Mutating a minibinder against a BppU N-terminal domain-containing protein

The starting design was a 75-residue minibinder modelled against a BppU N-terminal domain-containing protein from metagenomes, whose sequence here may be a single domain. All structures and binding changes below were predicted by computation, and none was observed experimentally.

Target: MSSIFEIKEGIQRQTTNETIIYTVDTGDVGSSPTVGTVTVYDESDNDTDVTSTAMPSGAHTDSGDVITLKPLTALTLNHFYRIEIQFSSGSSTYEGMMKVKCTR

Starting binder: VITTYRELGIEVVDSIELLSEDDRYRLYRVRARKRDRNGKMRSLQYLMRLPKSVEPSGLDPDFPWEYVGLSVRRV

Structure prediction before any mutation:
Amino acid sequence: MSSIFEIKEGIQRQTTNETIIYTVDTGDVGSSPTVGTVTVYDESDNDTDVTSTAMPSGAHTDSGDVITLKPLTALTLNHFYRIEIQFSSGSSTYEGMMKVKCTR
Amino acid sequence: VITTYRELGIEVVDSIELLSEDDRYRLYRVRARKRDRNGKMRSLQYLMRLPKSVEPSGLDPDFPWEYVGLSVRRV
């Protein structure tokens, strides 16, 4: 019976022309995270996995308590996205979630 | 960040579990469910903090929590 931690800041907004790097501070959940699988779902298209299109380049990294995600790009106007972020801290594995709306 | 179940869009509170406490605050794990945009009910958890003098509520949608947890920033 697993459940996902939602970020504190709520839905993020990004335009069709933007490519944005997001960072996630995990310190309150677990320190010194090791980032695992990060998946991007298009909630406006039946939860289609769009990870390869929306995060095509780079690598997810971790340093200190902060995960730095691959740049998020190529979003479709007025679509809502859910980003699920697996990470480990100590002997525990966690999942985080953030949402992004493509505006403009 | 102070939030409420209403602001988070939570429809069901499944459990409130005390995780730890210090001299002023108690930290709780709140397991809850809300619908996504496609109507699918999703299970989520939140780390929430209260002063030791305040009892948590699972039923008041406007109950004020200090939400602790994952913090995102744009670079």

The binder sat against the target largely through two strands. Its fourth strand paired with the target's N-terminal strand at I4, while its last strand and tail ran along target I21, T23 and D25. In the loop before that last strand, binder L70 nestled among several hydrophobic target residues. Elsewhere, binder residues 36 to 42 faced a patch including target E43, D47, F80 and R82.

Each design was made from, and compared with, the best one so far, called the parent. Mutations always refer to the binder.

1. Q45R and S71K were made together. Q45, in the fourth strand, had hydrogen-bonded to the backbone of target S3 and rested against S3 and F5; S71, in the last strand, had hydrogen-bonded to target E9. The design came out behind in the prediction. Both positions kept their backbone pairing but lost those side-chain hydrogen bonds, and R45 also left target F5. The longer, charged residues probably fitted less well, though their separate costs are unknown.

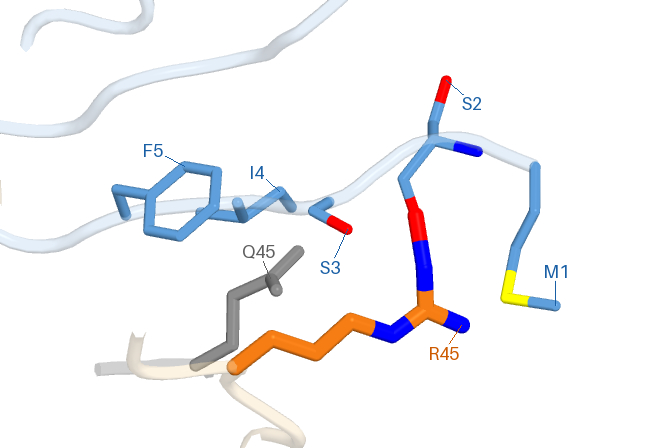
Q45R beside target S3, I4 and F5, with the old side chain gray, the new one orange and target residues blue, as in all the close-ups. These views use one predicted model apiece and draw its polar contacts as dashes; a bond that most other predictions lack is treated as absent in the text.

2. R42K changed a fourth-strand arginine that formed a salt bridge with target D47 while lying near the like-charged target R82. The predicted effect was negative. K42 hardly reached D47, so the shorter lysine may have kept a positive charge in this mixed patch without a good partner for it.

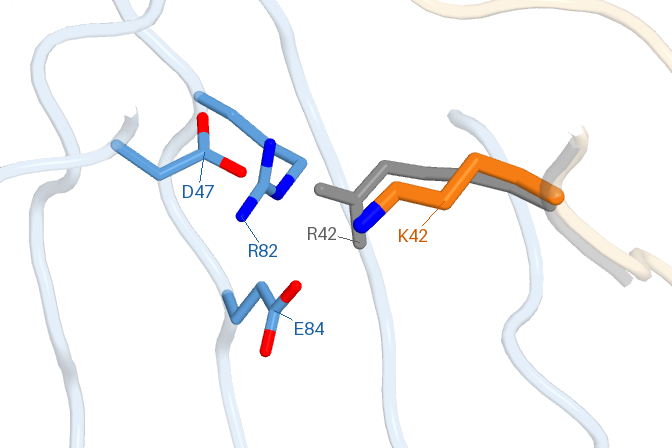
R42K with target D47, R82 and E84.

3. Y67Q replaced a fifth-strand tyrosine that hydrogen-bonded to the backbone of target E6 and lay against I7 and K8. This came out far ahead in the prediction and became the parent. Q67 kept the hydrogen bond and the K8 contact. Binder V1 now touched target K8, and the backbone of binder G69 hydrogen-bonded to target D28, which binder V68 no longer touched. A slimmer polar side chain may have let this region settle more comfortably.

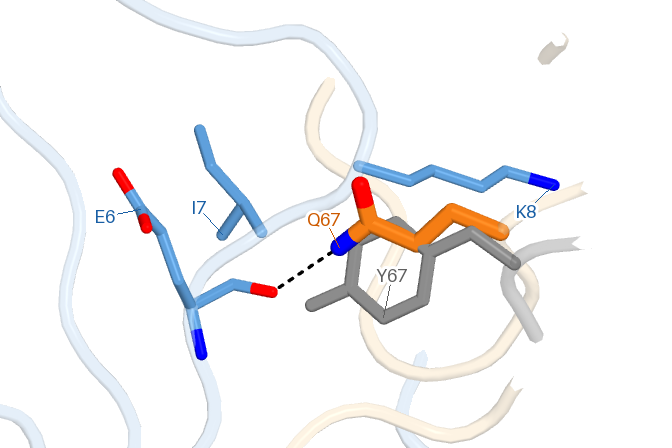
Y67Q with target E6, I7 and K8.

4. R73P put proline in the last strand, where R73 had paired backbone to backbone with target T23. It came out far behind in the prediction. The pairing vanished, and neighboring binder V72 lost its packing with target E9, Q12 and Y22. Proline has no amide hydrogen to donate and restricts the backbone, which likely disrupted the strand beyond the mutated position.

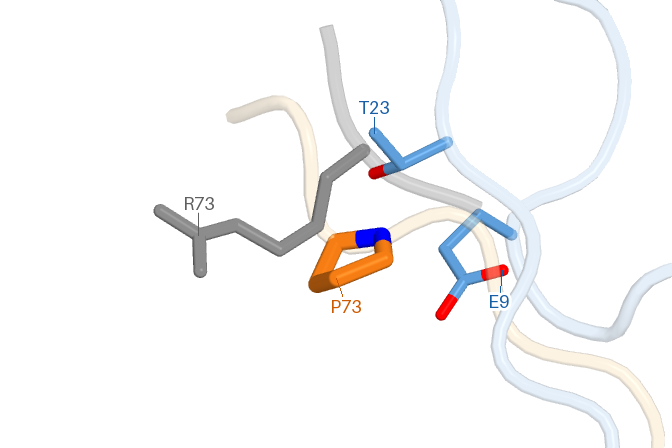
R73P with target E9 and T23.

5. L47M was combined with G69L. L47, in the fourth strand, had touched target F5 and V29, and the loop residue G69 had made its backbone hydrogen bond to target D28. The predicted effect was strongly negative. M47 retained only F5, while L69 lost D28 and lay against target E6 and K8. Neighboring contacts shifted too, suggesting a rearranged loop, but this pair alone could not assign the blame.

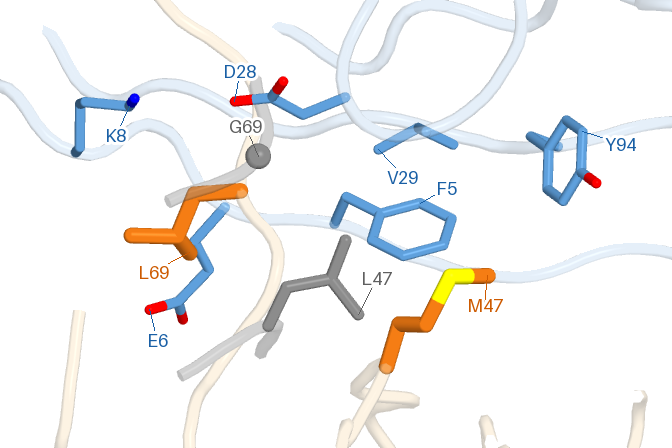
G69L and L47M with target F5, E6, K8, D28 and V29.

6. R42Y and Q45Y replaced the arginine that bridged to target D47 and the glutamine that hydrogen-bonded to the target S3 backbone. The prediction put this design behind the parent. Y42 traded the salt bridge for a hydrogen bond to target K99; Y45 still covered target S3 and F5 but lost its side-chain hydrogen bond. That bond had also gone in design 1, which hinted at its value without isolating it.

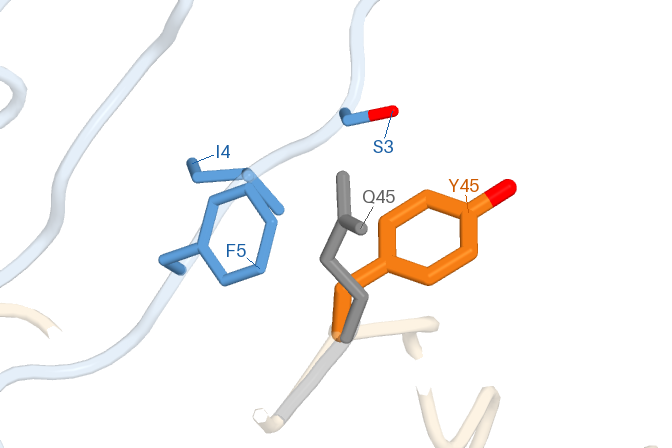
Q45Y with target S3, I4 and F5.

7. R31V and L47Y changed a third-strand arginine hydrogen-bonded to target S3 and the leucine against target F5 and V29. The predicted effect was roughly neutral, and the parent was kept. V31 only grazed S3, but binder S43 picked up a hydrogen bond to it, and Y47 preserved both of leucine's contacts. Both positions seemed tolerant, although opposing effects could have cancelled.

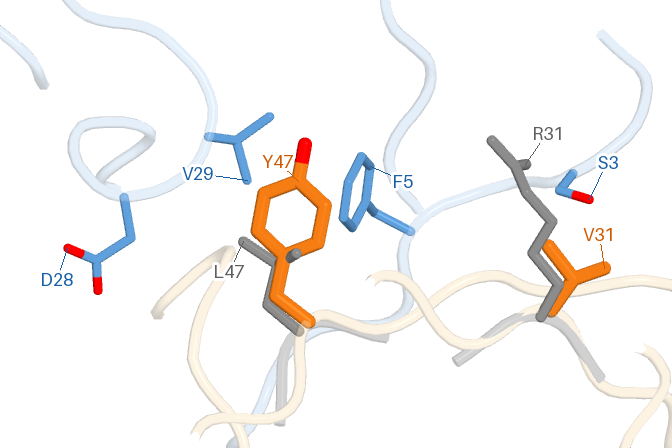
L47Y and R31V with target S3, F5, D28 and V29.

8. V1T was paired with L70E. The N-terminal V1 had touched target K8, while L70 had sat among target F5, I7, V24, T26, V29, F87 and G96. This design fell far behind in the prediction. T1 made no stable contact, and E70 stayed in the pocket but lost F5 and G96. Burying a carboxylate among hydrophobic side chains is costly, making L70E the likelier cause, though it was not tested alone.

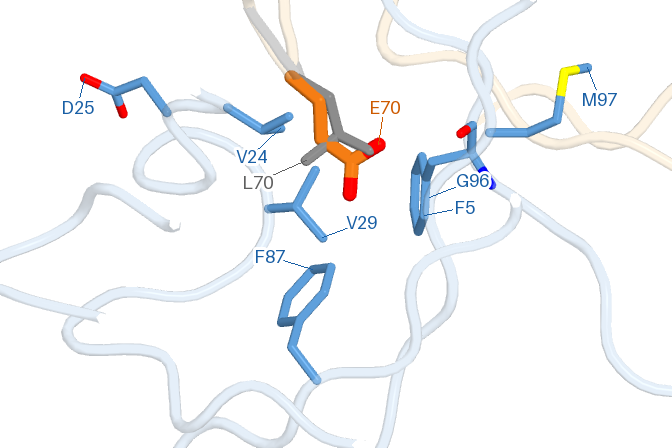
L70E with target F5, V24, V29, F87 and G96.

9. N38Y enlarged a loop residue that, in the parent, only brushed target E43 and D47. The predicted effect was negative. Y38 nevertheless packed against target E43 and N46 and hydrogen-bonded to the backbone of both. These added contacts did not explain the result.

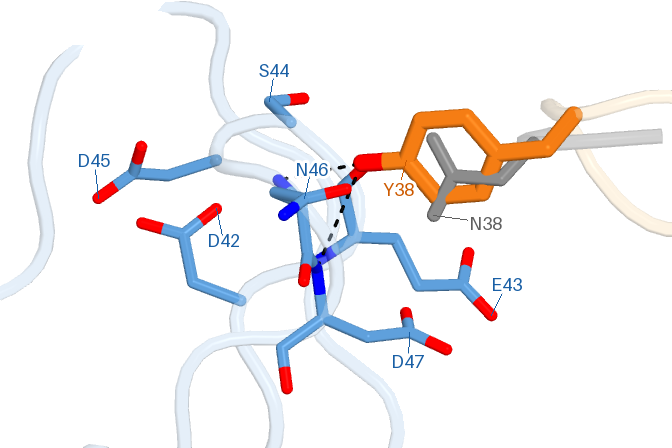
N38Y with target E43, N46 and D47.

10. S71N changed the serine that hydrogen-bonded to target E9 and paired with the target D25 backbone. It came out behind in the prediction. N71 kept the pairing but hydrogen-bonded to target K8 in place of E9, and binder V72 lost its packing against E9. Lysine had caused or accompanied the same losses in design 1, so a small hydroxyl probably suited this spot best.

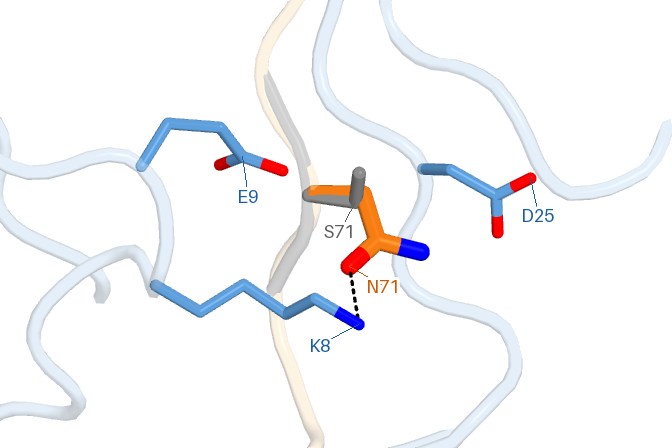
S71N with target K8, E9 and D25.

11. V72D altered a last-strand valine that packed against target I7, E9, Q12, Y22 and M98, with a backbone hydrogen bond to E9. Here the predicted effect was negative. D72 gained a hydrogen bond to target Q12 but lost Y22 and brought its charge close to E9. Repulsion and poorer hydrophobic packing likely outweighed the new bond.

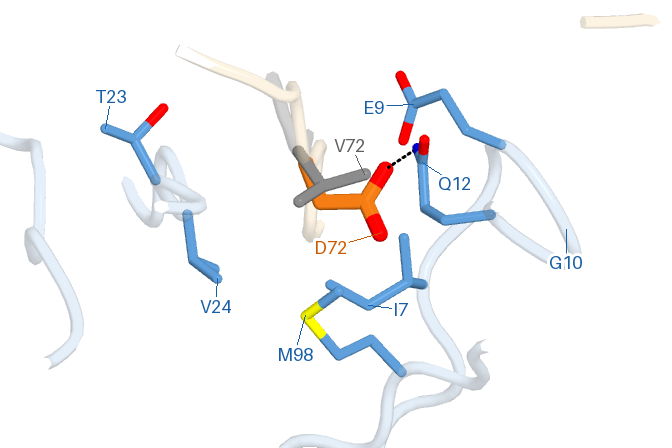
V72D with target I7, E9, Q12 and M98.

12. Q67G came with R74Y. Q67 had contacted the target E6 backbone and K8. R74, in the last strand, had formed a salt bridge with target E18, hydrogen-bonded to the R13 backbone and lain against I20 and Y22. The pair came out far behind in the prediction. G67 made almost no contact, and Y74 kept the packing but neither polar interaction. Losing anchors at both sites plausibly explained the drop, in unknown proportions.

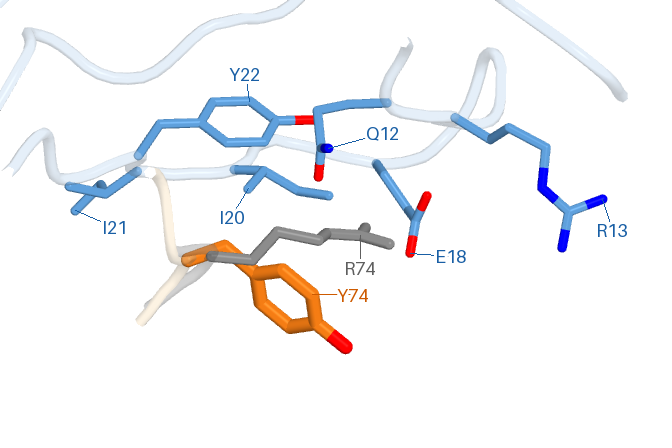
R74Y with target R13, E18, I20 and Y22.

13. D36P removed a third-strand aspartate lying near two other acids, target E43 and D47. The predicted effect was negative. P36 had little contact with the target, and binder R42 lost its salt bridge to D47 and moved against target R82. Any relief of repulsion may have been outweighed by proline distorting the strand and adjoining loop.

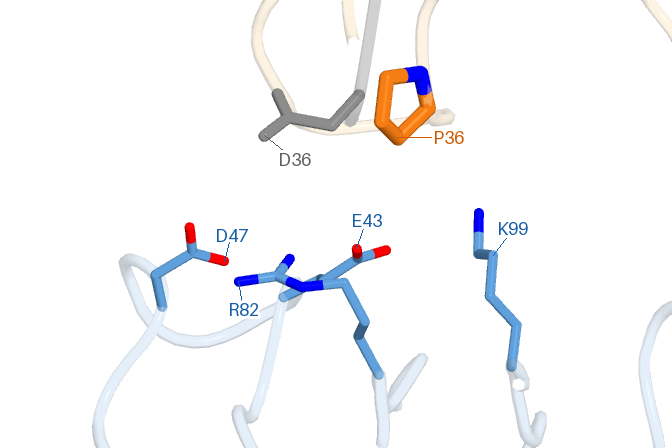
D36P with target E43, D47, R82 and K99.

14. G69V, alone, changed the loop glycine whose backbone hydrogen-bonded to target D28. The prediction placed it far behind. V69 lost that bond and touched target K8, which binder V1 no longer reached. Together with design 5, this suggested that the loop needed glycine's small size or backbone freedom. The hydrogen bond was probably not the whole story, since design 7 had lost it with little net effect.

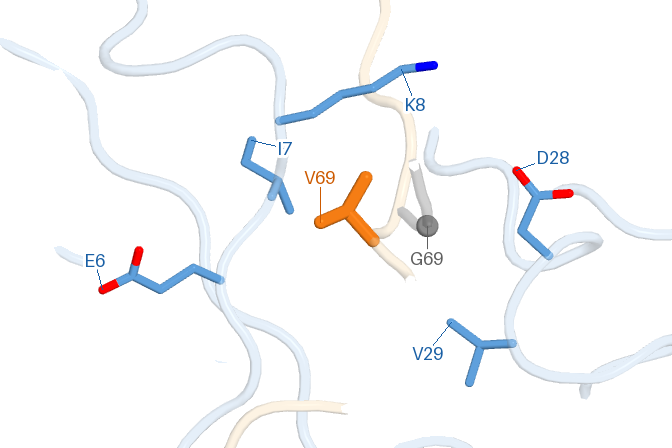
G69V with target K8, D28 and V29.

15. V1H and V72P replaced the valine touching target K8 and the valine packed among target I7, E9, Q12, Y22 and M98. The design came out behind in the prediction. H1 scarcely met K8. P72 touched only target I7 and K8 and lost the backbone hydrogen bond to E9, as did binder S71 its side-chain bond to that residue. Proline looked the likelier problem, though the two mutations were not separated.

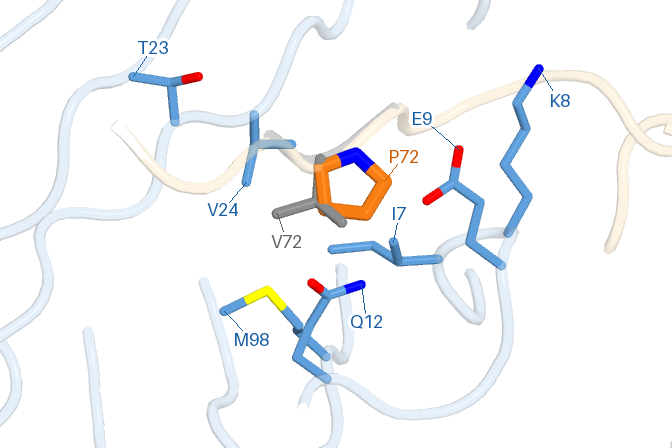
V72P with target I7, K8, E9, Q12 and M98.

16. L44K changed a fourth-strand leucine that rested on target I4. Its predicted effect was strongly negative. K44 left I4 and formed a salt bridge with target E6. An exposed ion pair was apparently a poor exchange for hydrophobic cover beside the paired strands.

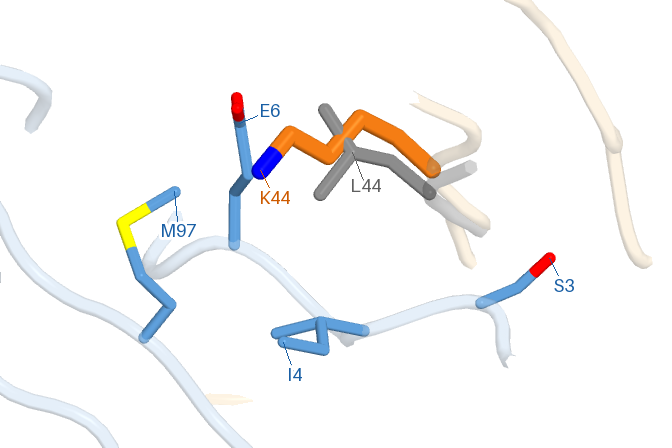
L44K with target I4, E6 and M97.

17. R37F and R42M replaced the loop arginine lying against target F80 and the arginine between target D47 and R82. This design came out ahead in the prediction and became the parent. F37 packed against target E43, S44 and F80 and made a backbone hydrogen bond to E43. M42 lay against target R82, which now formed a salt bridge with binder D36. Broader packing and less positive charge near R82 may both have helped, but neither mutation was tested alone. The D47 salt bridge was evidently dispensable in this combination.

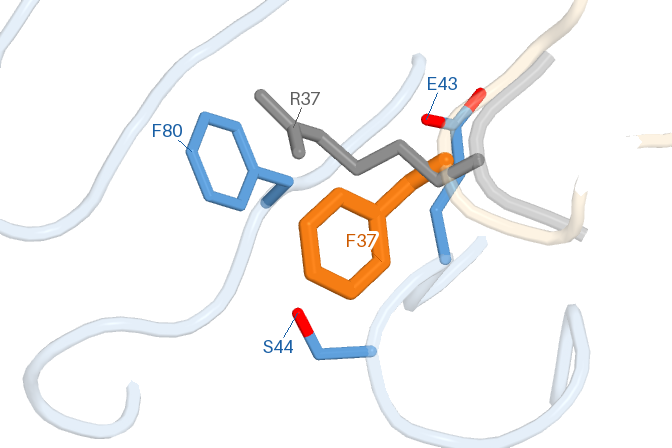
R37F with target E43, S44 and F80.

18. S43D changed a fourth-strand serine that touched target M1 and paired with the target I4 backbone. It came out about level in the prediction, so the parent stayed. D43 kept both interactions and also touched target S3. The position seemed to contribute mainly through its backbone.

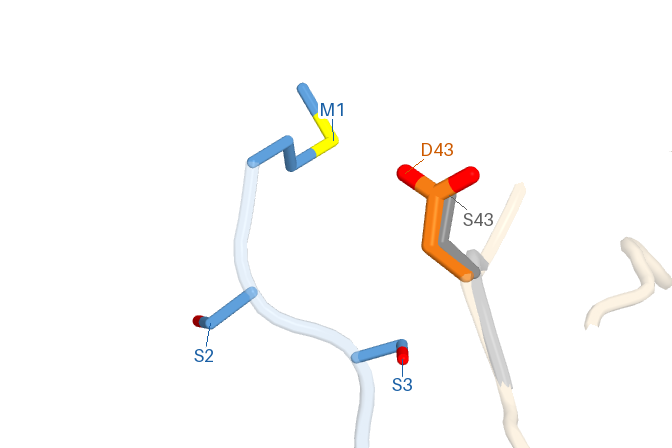
S43D with target M1, S2 and S3.

The best design overall was design 17, carrying Y67Q, R37F and R42M. It came out far ahead of the start in the prediction, with a confidently modelled interface.

Final binder: VITTYRELGIEVVDSIELLSEDDRYRLYRVRARKRDFNGKMMSLQYLMRLPKSVEPSGLDPDFPWEQVGLSVRRV

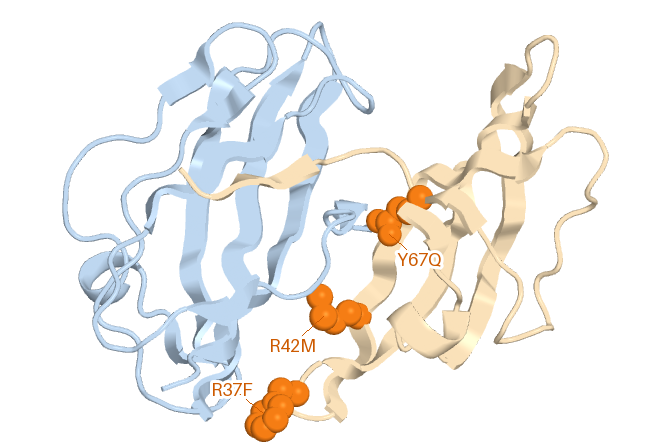
The final complex, with the target pale blue, the binder pale orange and side chains that differ from the start shown as orange spheres.

For this target, the predictions favor a binder that preserves backbone pairing with target I4 on one side and I21, T23 and D25 on the other. They favor hydrophobic side chains at three binder positions: L44 over target I4, V72 against target I7, Y22 and M98, and, on evidence from a double mutant, L70 in the pocket around target F5, V24 and F87. Around that leucine they prefer glutamine over tyrosine at 67, glycine at 69 and serine at 71. Binder Q45 and R74 appear worth keeping for their polar contacts, though both were changed only in pairs. Near target F80 and R82, the predictions favor binder F37 and M42 together over the two arginines.

They disfavor charges at the hydrophobic positions, proline in the contacting strands, bulk at binder 69 and tyrosine at 38. A new hydrogen bond or salt bridge was no guarantee of better predicted binding, especially when it displaced hydrophobic packing.